Researcher: The target is a bacteriophage protein, with this sequence: MRIITRKKPAFMELFQTGVLIRIAAVKTEDGGWRLFGVWRDKDIAVFVEAARGGIREWSGLDYLAGFVASCGISLWEVHNKTERQGPV

The starting antibody Fv is: VH: EVTLKESGPALVKPTQTLTLTCTFSGFSLSTSNVGVGWIRQPPGKALEWLANIYSNDYKVYNPSLKNRLTISKDTSKNQVVLTMTNMDPVDTATYYCARVYNGALSVWGQGTMVTVSS VL: DIQMTQSPSSLSASVGDRVTITCLASEDIDDELAWYQQKPGKAPKLLIYAADTLESGVPSRFSGSGSGTDYTLTISSLQPEDFATYYCQQSDYVPYTFGGGTKVEIK

Backbone model:
């Protein structure tokens, strides 16, 4: 699965136009969280990018829930095991 | 020349439902990437965000008030309507509508004062 | 909810002074921060969005800076018309919370 990043406005637009078919949070090795969506009909995971670059991380699920609400996301998954980000 | 104007009753009795209309010009909710938001400010106090509605009909509410708020739009009339149920004296405030653009409230209406009294 | 702690709550300064107002978010808000100016009896006016982007028509003496949880509004040379209350607001997390305000008085 190919990994790309999008900042919040672009990520939100991809979700709101139906491009992303699954929204999920994954736990990092440091105990934080990352959020991604799967691109419809492509083998691509889209991670939320921080404004200053890099994959955005959240310190807790309560904060992440507020973020996904701000994107209009009402159904999302939580993967409690750290997912390997694969070679890029 | 983007403008917004709030209209509605100046006085509401406790338990009644408040209906506010935002009429705007200089932009349209038929185009992408814009929205209209509602904000209130009790006399002498800080601002409180209430709700946003976007051109794609996405709606988001302040969770502390979500069971009392309903937001809707009429794109052909350039109007957004906010309904707030079960009004209480603590809801006395100036109510503003504003254009949402670039993650901010880019242009505000003049505000309308709503007093809730027994 | 994200708390926005704004400081100071009020200040007095002379025309020409450099004024700095700070806003501290209880969680990283990823530059999703706006600054508003409100004069008595008037609606707020947007000054800065996305932490550091100046809104069109706003004088260049206003600037925004910061990242993560710590954000600052600076007025490089205070003018008499800058007498107002200033608010920050985050838009990264629902609900979109405002700071408590900073009242700026001209000596």

Modeller: All structures and mutation effects discussed here come from computational prediction, not from measurement.

Researcher: With each chain numbered sequentially, H: and L: marking the antibody's heavy and light chains, and target residues unprefixed, the first step is L:E27R. How does it stack up against the starting design?

Modeller: Far behind in predicted binding. In CDR-L1, L:E27 hydrogen-bonds to S59 and rests against Y63. With arginine, the antibody has no reliable placement, which suggests that a longer, positive side chain is unwelcome here.

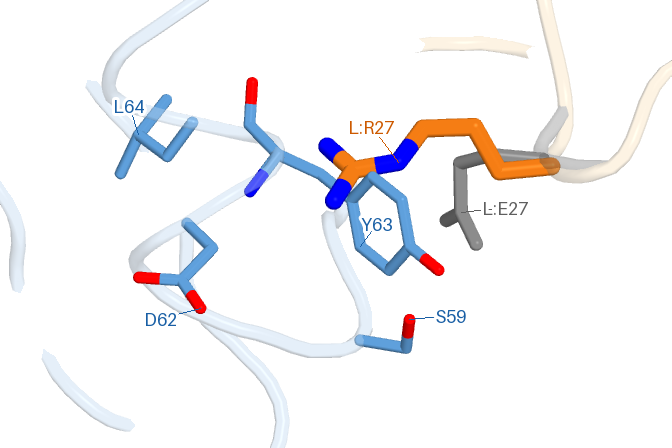
L:E27R laid onto the earlier pose, with the old side chain gray, the new one orange, and target residues S59, D62, Y63 and L64 blue. In every panel, a dashed line is a polar contact in that particular model; some don't hold up in repeat predictions, and the text doesn't count them.

Researcher: Does H:S55I bind more tightly than the incumbent, our best design so far?

Modeller: Yes, it is predicted to, and it becomes the incumbent. Neither serine nor isoleucine at this CDR-H2 position holds a steady contact with the target, so the contacts leave the gain unexplained.

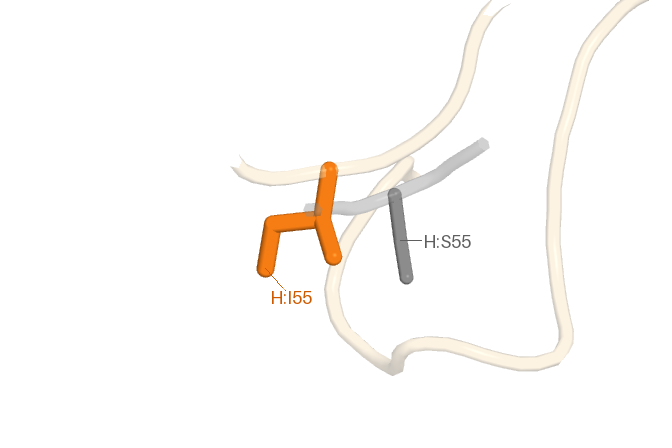
H:S55I, with no target residue near enough to show.

Researcher: Suppose L:Y93W is introduced. What happens to binding?

Modeller: It is expected to weaken greatly. L:Y93 in CDR-L3 hydrogen-bonds to R56 and W58 while nestling among W58, Y63, G66 and F67. The tryptophan variant cannot be positioned with confidence. Its larger ring lacks the hydroxyl and probably fits this site poorly.

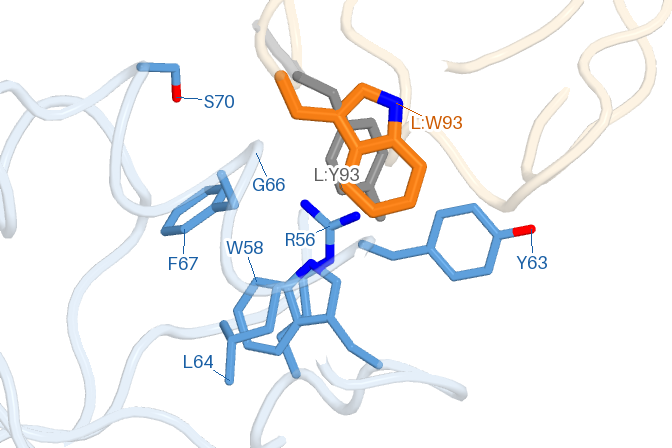
L:Y93W among R56, W58, Y63, G66 and F67.

Researcher: Would L:D92I bind better or worse than the incumbent?

Modeller: Much worse, by prediction. L:D92, also in CDR-L3, forms salt bridges with K8 and R56, and its backbone bonds to K8 and S70. Isoleucine yields no dependable complex, plausibly because it leaves those positive side chains without this acidic partner.

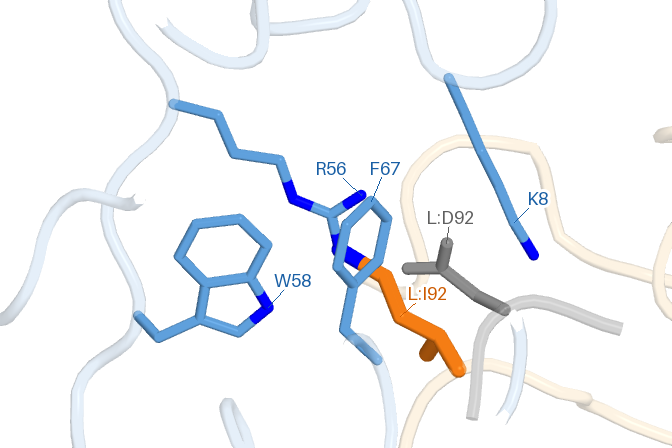
L:D92I beside K8, R56, W58 and F67.

Researcher: Does H:Y58F leave binding intact?

Modeller: Yes, and predicted binding improves, so it joins H:S55I in the incumbent. This CDR-H2 tyrosine lies against Q16 and hydrogen-bonds to its backbone. Phenylalanine gives up the bond but touches C71 and G72 as well as Q16. Nonpolar packing seems more useful here than the hydroxyl.

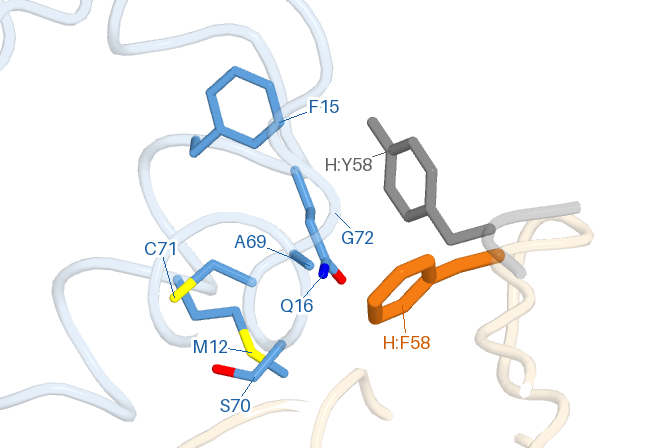
H:Y58F with F15, Q16, C71 and G72 nearby.

Researcher: Give a verdict on L:D92Q: tighter, looser or the same?

Modeller: Looser, as modelled. Glutamine keeps the backbone bond to S70 and leans on F67, but the salt bridges to K8 and R56 disappear. L:D28 picks up a bridge to R56, apparently without making up for the missing charge.

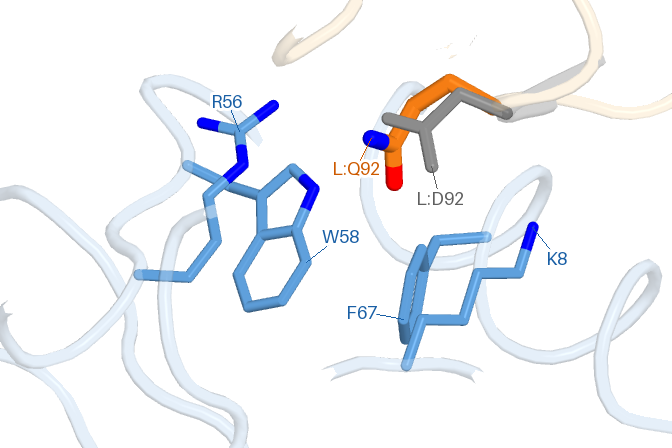
L:D92Q near K8, R56, W58 and F67.

Researcher: How does H:F58Q compare with the incumbent?

Modeller: It falls behind in computed binding. Glutamine hydrogen-bonds to Q16 and still meets G72, but the ring's packing against Q16 and C71 is gone. Elsewhere, H:S32 loses its bond to E13, while L:D92 gains contact with F67. Again, a polar bond looks like a poor exchange for nonpolar packing.

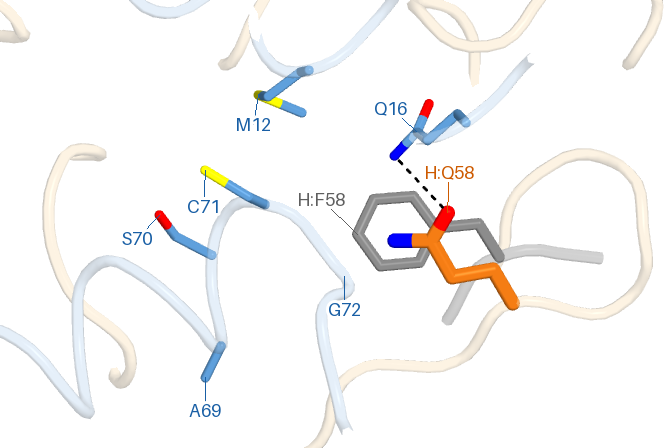
H:F58Q alongside Q16, C71 and G72.

Researcher: Does L:D31R hold the target more tightly than the incumbent does?

Modeller: No, far less tightly in the prediction. L:D31 in CDR-L1 touches A51 and R52 and forms a salt bridge with the latter. Arginine still reaches A51 but puts a positive charge beside R52, which probably repels it. The backbone bond from framework residue L:G66 to R52 also goes.

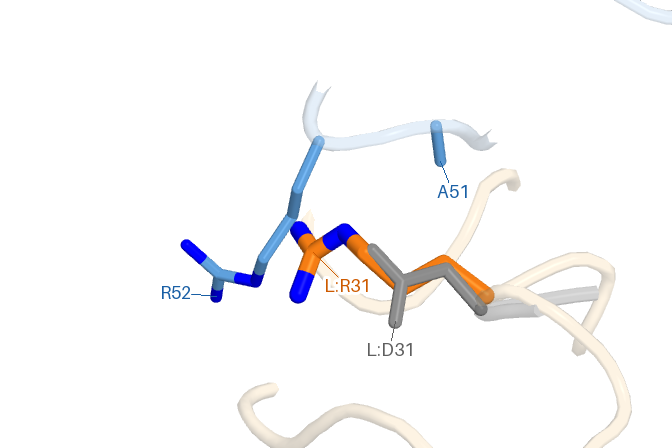
L:D31R next to A51 and R52.

Researcher: What happens if L:D28W is introduced?

Modeller: Predicted binding drops sharply. L:D28 in CDR-L1 bonds to R56 through its backbone, whereas tryptophan only grazes that residue. Other contacts shift too: L:E27 loses its bond to S59, H:F58 trades C71 and G72 for F15, and H:N33 and H:N56 gain bonds to Q16. The bulky ring may alter how the whole antibody sits.

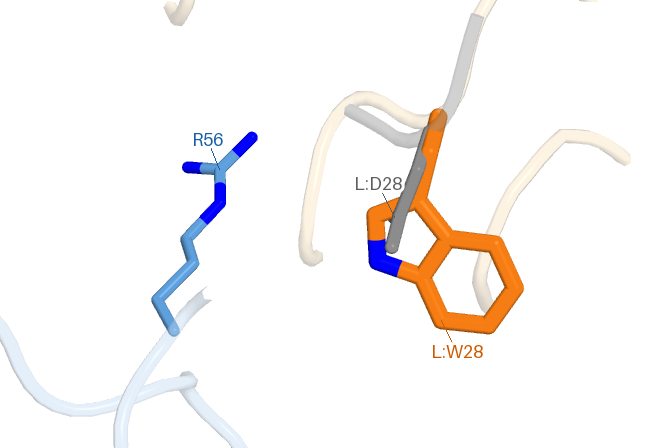
L:D28W shown with R56.

Researcher: Would L:D30R do better or worse than the incumbent?

Modeller: Far worse, according to the prediction. L:D30 in CDR-L1 fits against A50, A51 and R56, bonding to the A51 backbone and forming a salt bridge with R56. No trustworthy arrangement emerges for arginine, which presumably turns that attraction into repulsion.

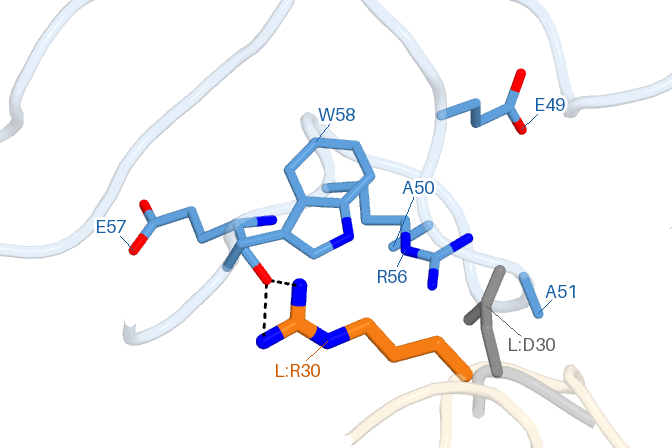
L:D30R amid A50, A51, R56 and W58.

Researcher: Does binding stay intact with L:V94K?

Modeller: No, modelled binding is severely impaired. L:V94 in CDR-L3 makes a backbone-to-backbone hydrogen bond with G66 and sits against A69 and S70. The lysine variant's placement is uncertain. A long, charged side chain may be hard to accommodate so close to this helix.

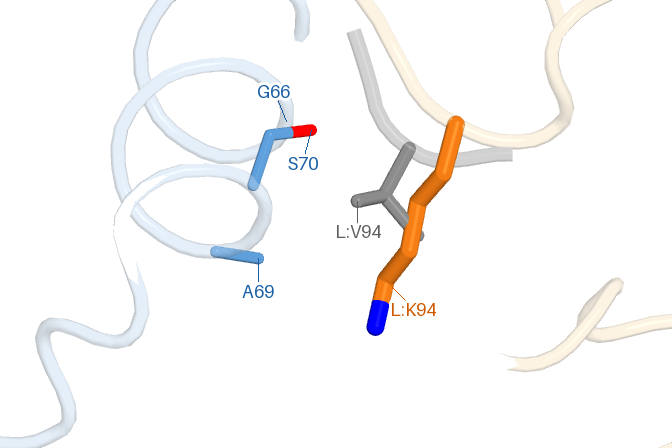
L:V94K by G66, A69 and S70.

Researcher: What is the verdict on L:D30W: tighter, looser or the same?

Modeller: Predicted to be much looser, with no reliable bound geometry. Tryptophan cannot reproduce aspartate's salt bridge to R56 and may crowd A50 and A51. Since a neutral replacement also fares badly, repulsion need not be the whole story at this position.

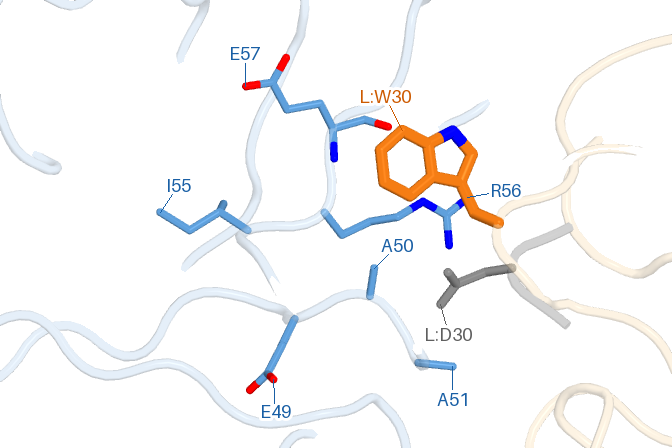
L:D30W with A50, A51, I55 and R56.

Researcher: Where does L:D28I stand against the incumbent?

Modeller: Far behind on expected binding. Like tryptophan, isoleucine loses the backbone bond to R56 and merely brushes it. A smaller hydrophobic residue therefore does not solve the problem. Aspartate may help through its charge near R56 or by shaping the loop.

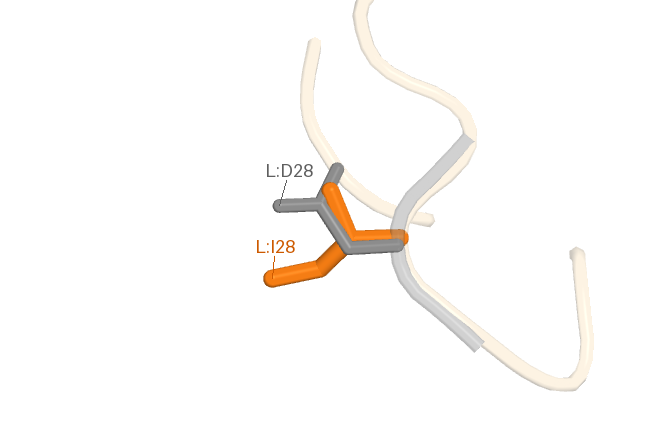
L:D28I, with no target residue within drawing range.

Researcher: Does H:S32G bind more tightly than the incumbent?

Modeller: No, it is computed to bind less tightly. H:S32 in CDR-H1 hydrogen-bonds to E13, while glycine only skims M12 and Q16. H:F58 gains contact with M12, but that apparently does not offset losing the serine hydroxyl.

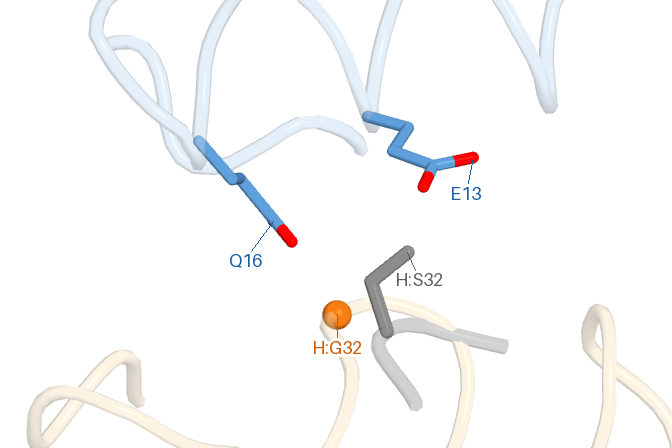
H:S32G near E13 and Q16.

Researcher: Suppose L:D92Y goes in. What becomes of binding?

Modeller: It is predicted to weaken drastically, and the complex is too uncertain to read new contacts from. Like isoleucine and glutamine, tyrosine cannot form aspartate's salt bridges to K8 and R56. Glutamine's milder loss suggests that a flexible, polar residue is the more tolerable substitute.

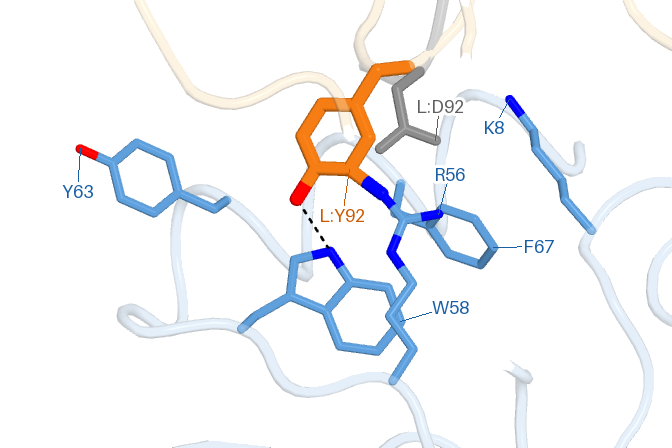
L:D92Y among K8, R56, W58, Y63 and F67.

Researcher: Would H:S32D bind better or worse than the incumbent?

Modeller: Worse, in the model. Serine's bond to E13 is lost and aspartate finds no lasting partner, although L:D92 gains contact with F67. As with glycine, the missing hydroxyl is a likely cause, and E13 may also repel another acid.

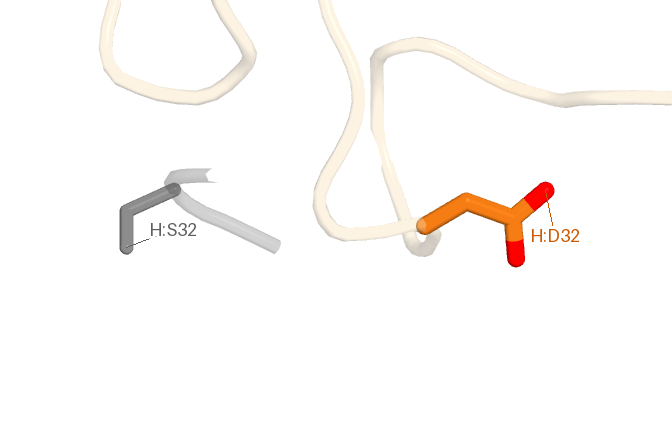
H:S32D, with the old binder laid onto the new pose and no target residue close enough to show.

Researcher: Does H:F58I preserve binding?

Modeller: Yes, and predicted binding improves, making this the new incumbent. Isoleucine keeps phenylalanine's contacts with Q16 and G72 and exchanges C71 for F15. H:S32 now packs against E13 and H:Y54 against Q16, and the H:N33 backbone bonds to Q16. The smaller, branched side chain may let the heavy chain settle closer. The bonds from L:E27 to S59 and L:D28 to R56 disappear, so those bonds alone are unlikely to explain the earlier losses at those positions.

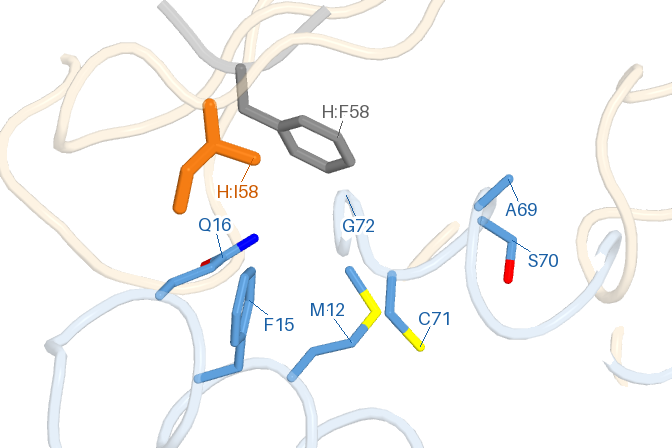
H:F58I surrounded by F15, Q16, C71 and G72.

Researcher: And the verdict on H:N56R: tighter, looser or the same?

Modeller: About the same by prediction, so the incumbent keeps asparagine. H:N56 in CDR-H2 bonds to the Q16 backbone. Arginine does too, and also bonds to the F15 backbone and touches T17. The cost of ordering a long side chain may cancel those additions.

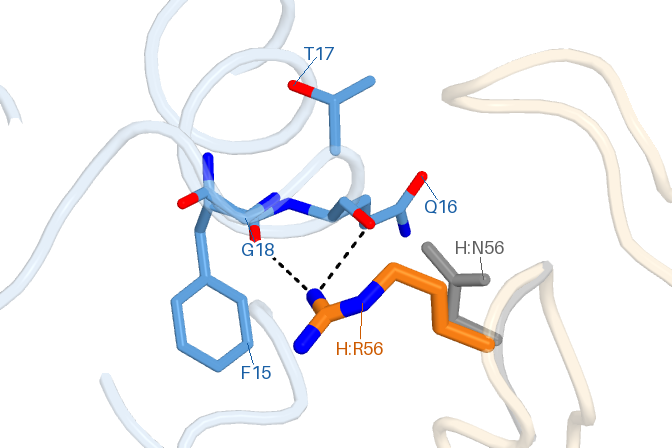
H:N56R beside F15, Q16, T17 and G18.

Researcher: Which design comes out best overall?

Modeller: The one carrying H:S55I/H:Y58I, with position 58 reached by way of phenylalanine. It is predicted to bind far better than the start, with a confidently modelled interface. Its sequence is: VH: EVTLKESGPALVKPTQTLTLTCTFSGFSLSTSNVGVGWIRQPPGKALEWLANIYINDIKVYNPSLKNRLTISKDTSKNQVVLTMTNMDPVDTATYYCARVYNGALSVWGQGTMVTVSS VL: DIQMTQSPSSLSASVGDRVTITCLASEDIDDELAWYQQKPGKAPKLLIYAADTLESGVPSRFSGSGSGTDYTLTISSLQPEDFATYYCQQSDYVPYTFGGGTKVEIK

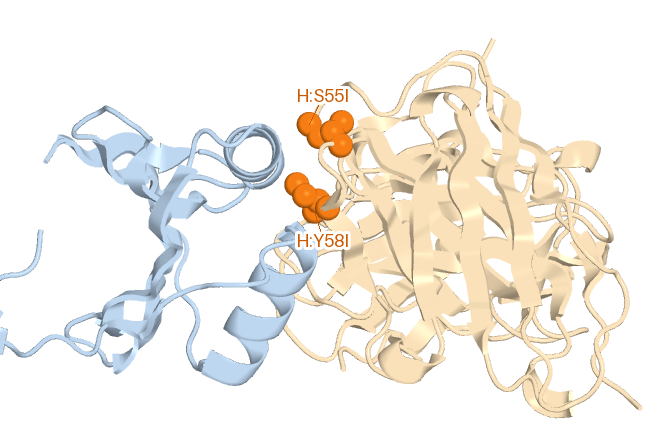
The final complex, with the target pale blue, the binder pale orange, and the H:S55I/H:Y58I side chains as orange spheres.

Researcher: What does this target want from a binder?

Modeller: The predictions favor an acidic light chain facing the target's positive residues: L:D30 with R56, L:D31 with R52, and L:D92 with K8 and R56. They also favor keeping L:E27 and L:D28, though direct contacts explain those preferences less well. In CDR-L3, they prefer L:Y93, which combines aromatic packing with hydrogen bonds, and compact L:V94 against the helix.

The predicted gains come from CDR-H2. Heavy-chain position 58 suits a nonpolar side chain against F15, Q16 and G72, with isoleucine the best of those tried. H:I55 also helps, and touches Q16 in the final complex. In CDR-H1, H:S32 is worth keeping for its bond to E13.

The predictions argue against reversing or removing those light-chain charges, placing tryptophan at L:Y93 or lysine at L:V94, and trading nonpolar packing at H:I58 for a polar bond. As H:N56R shows, added contacts alone need not improve predicted binding.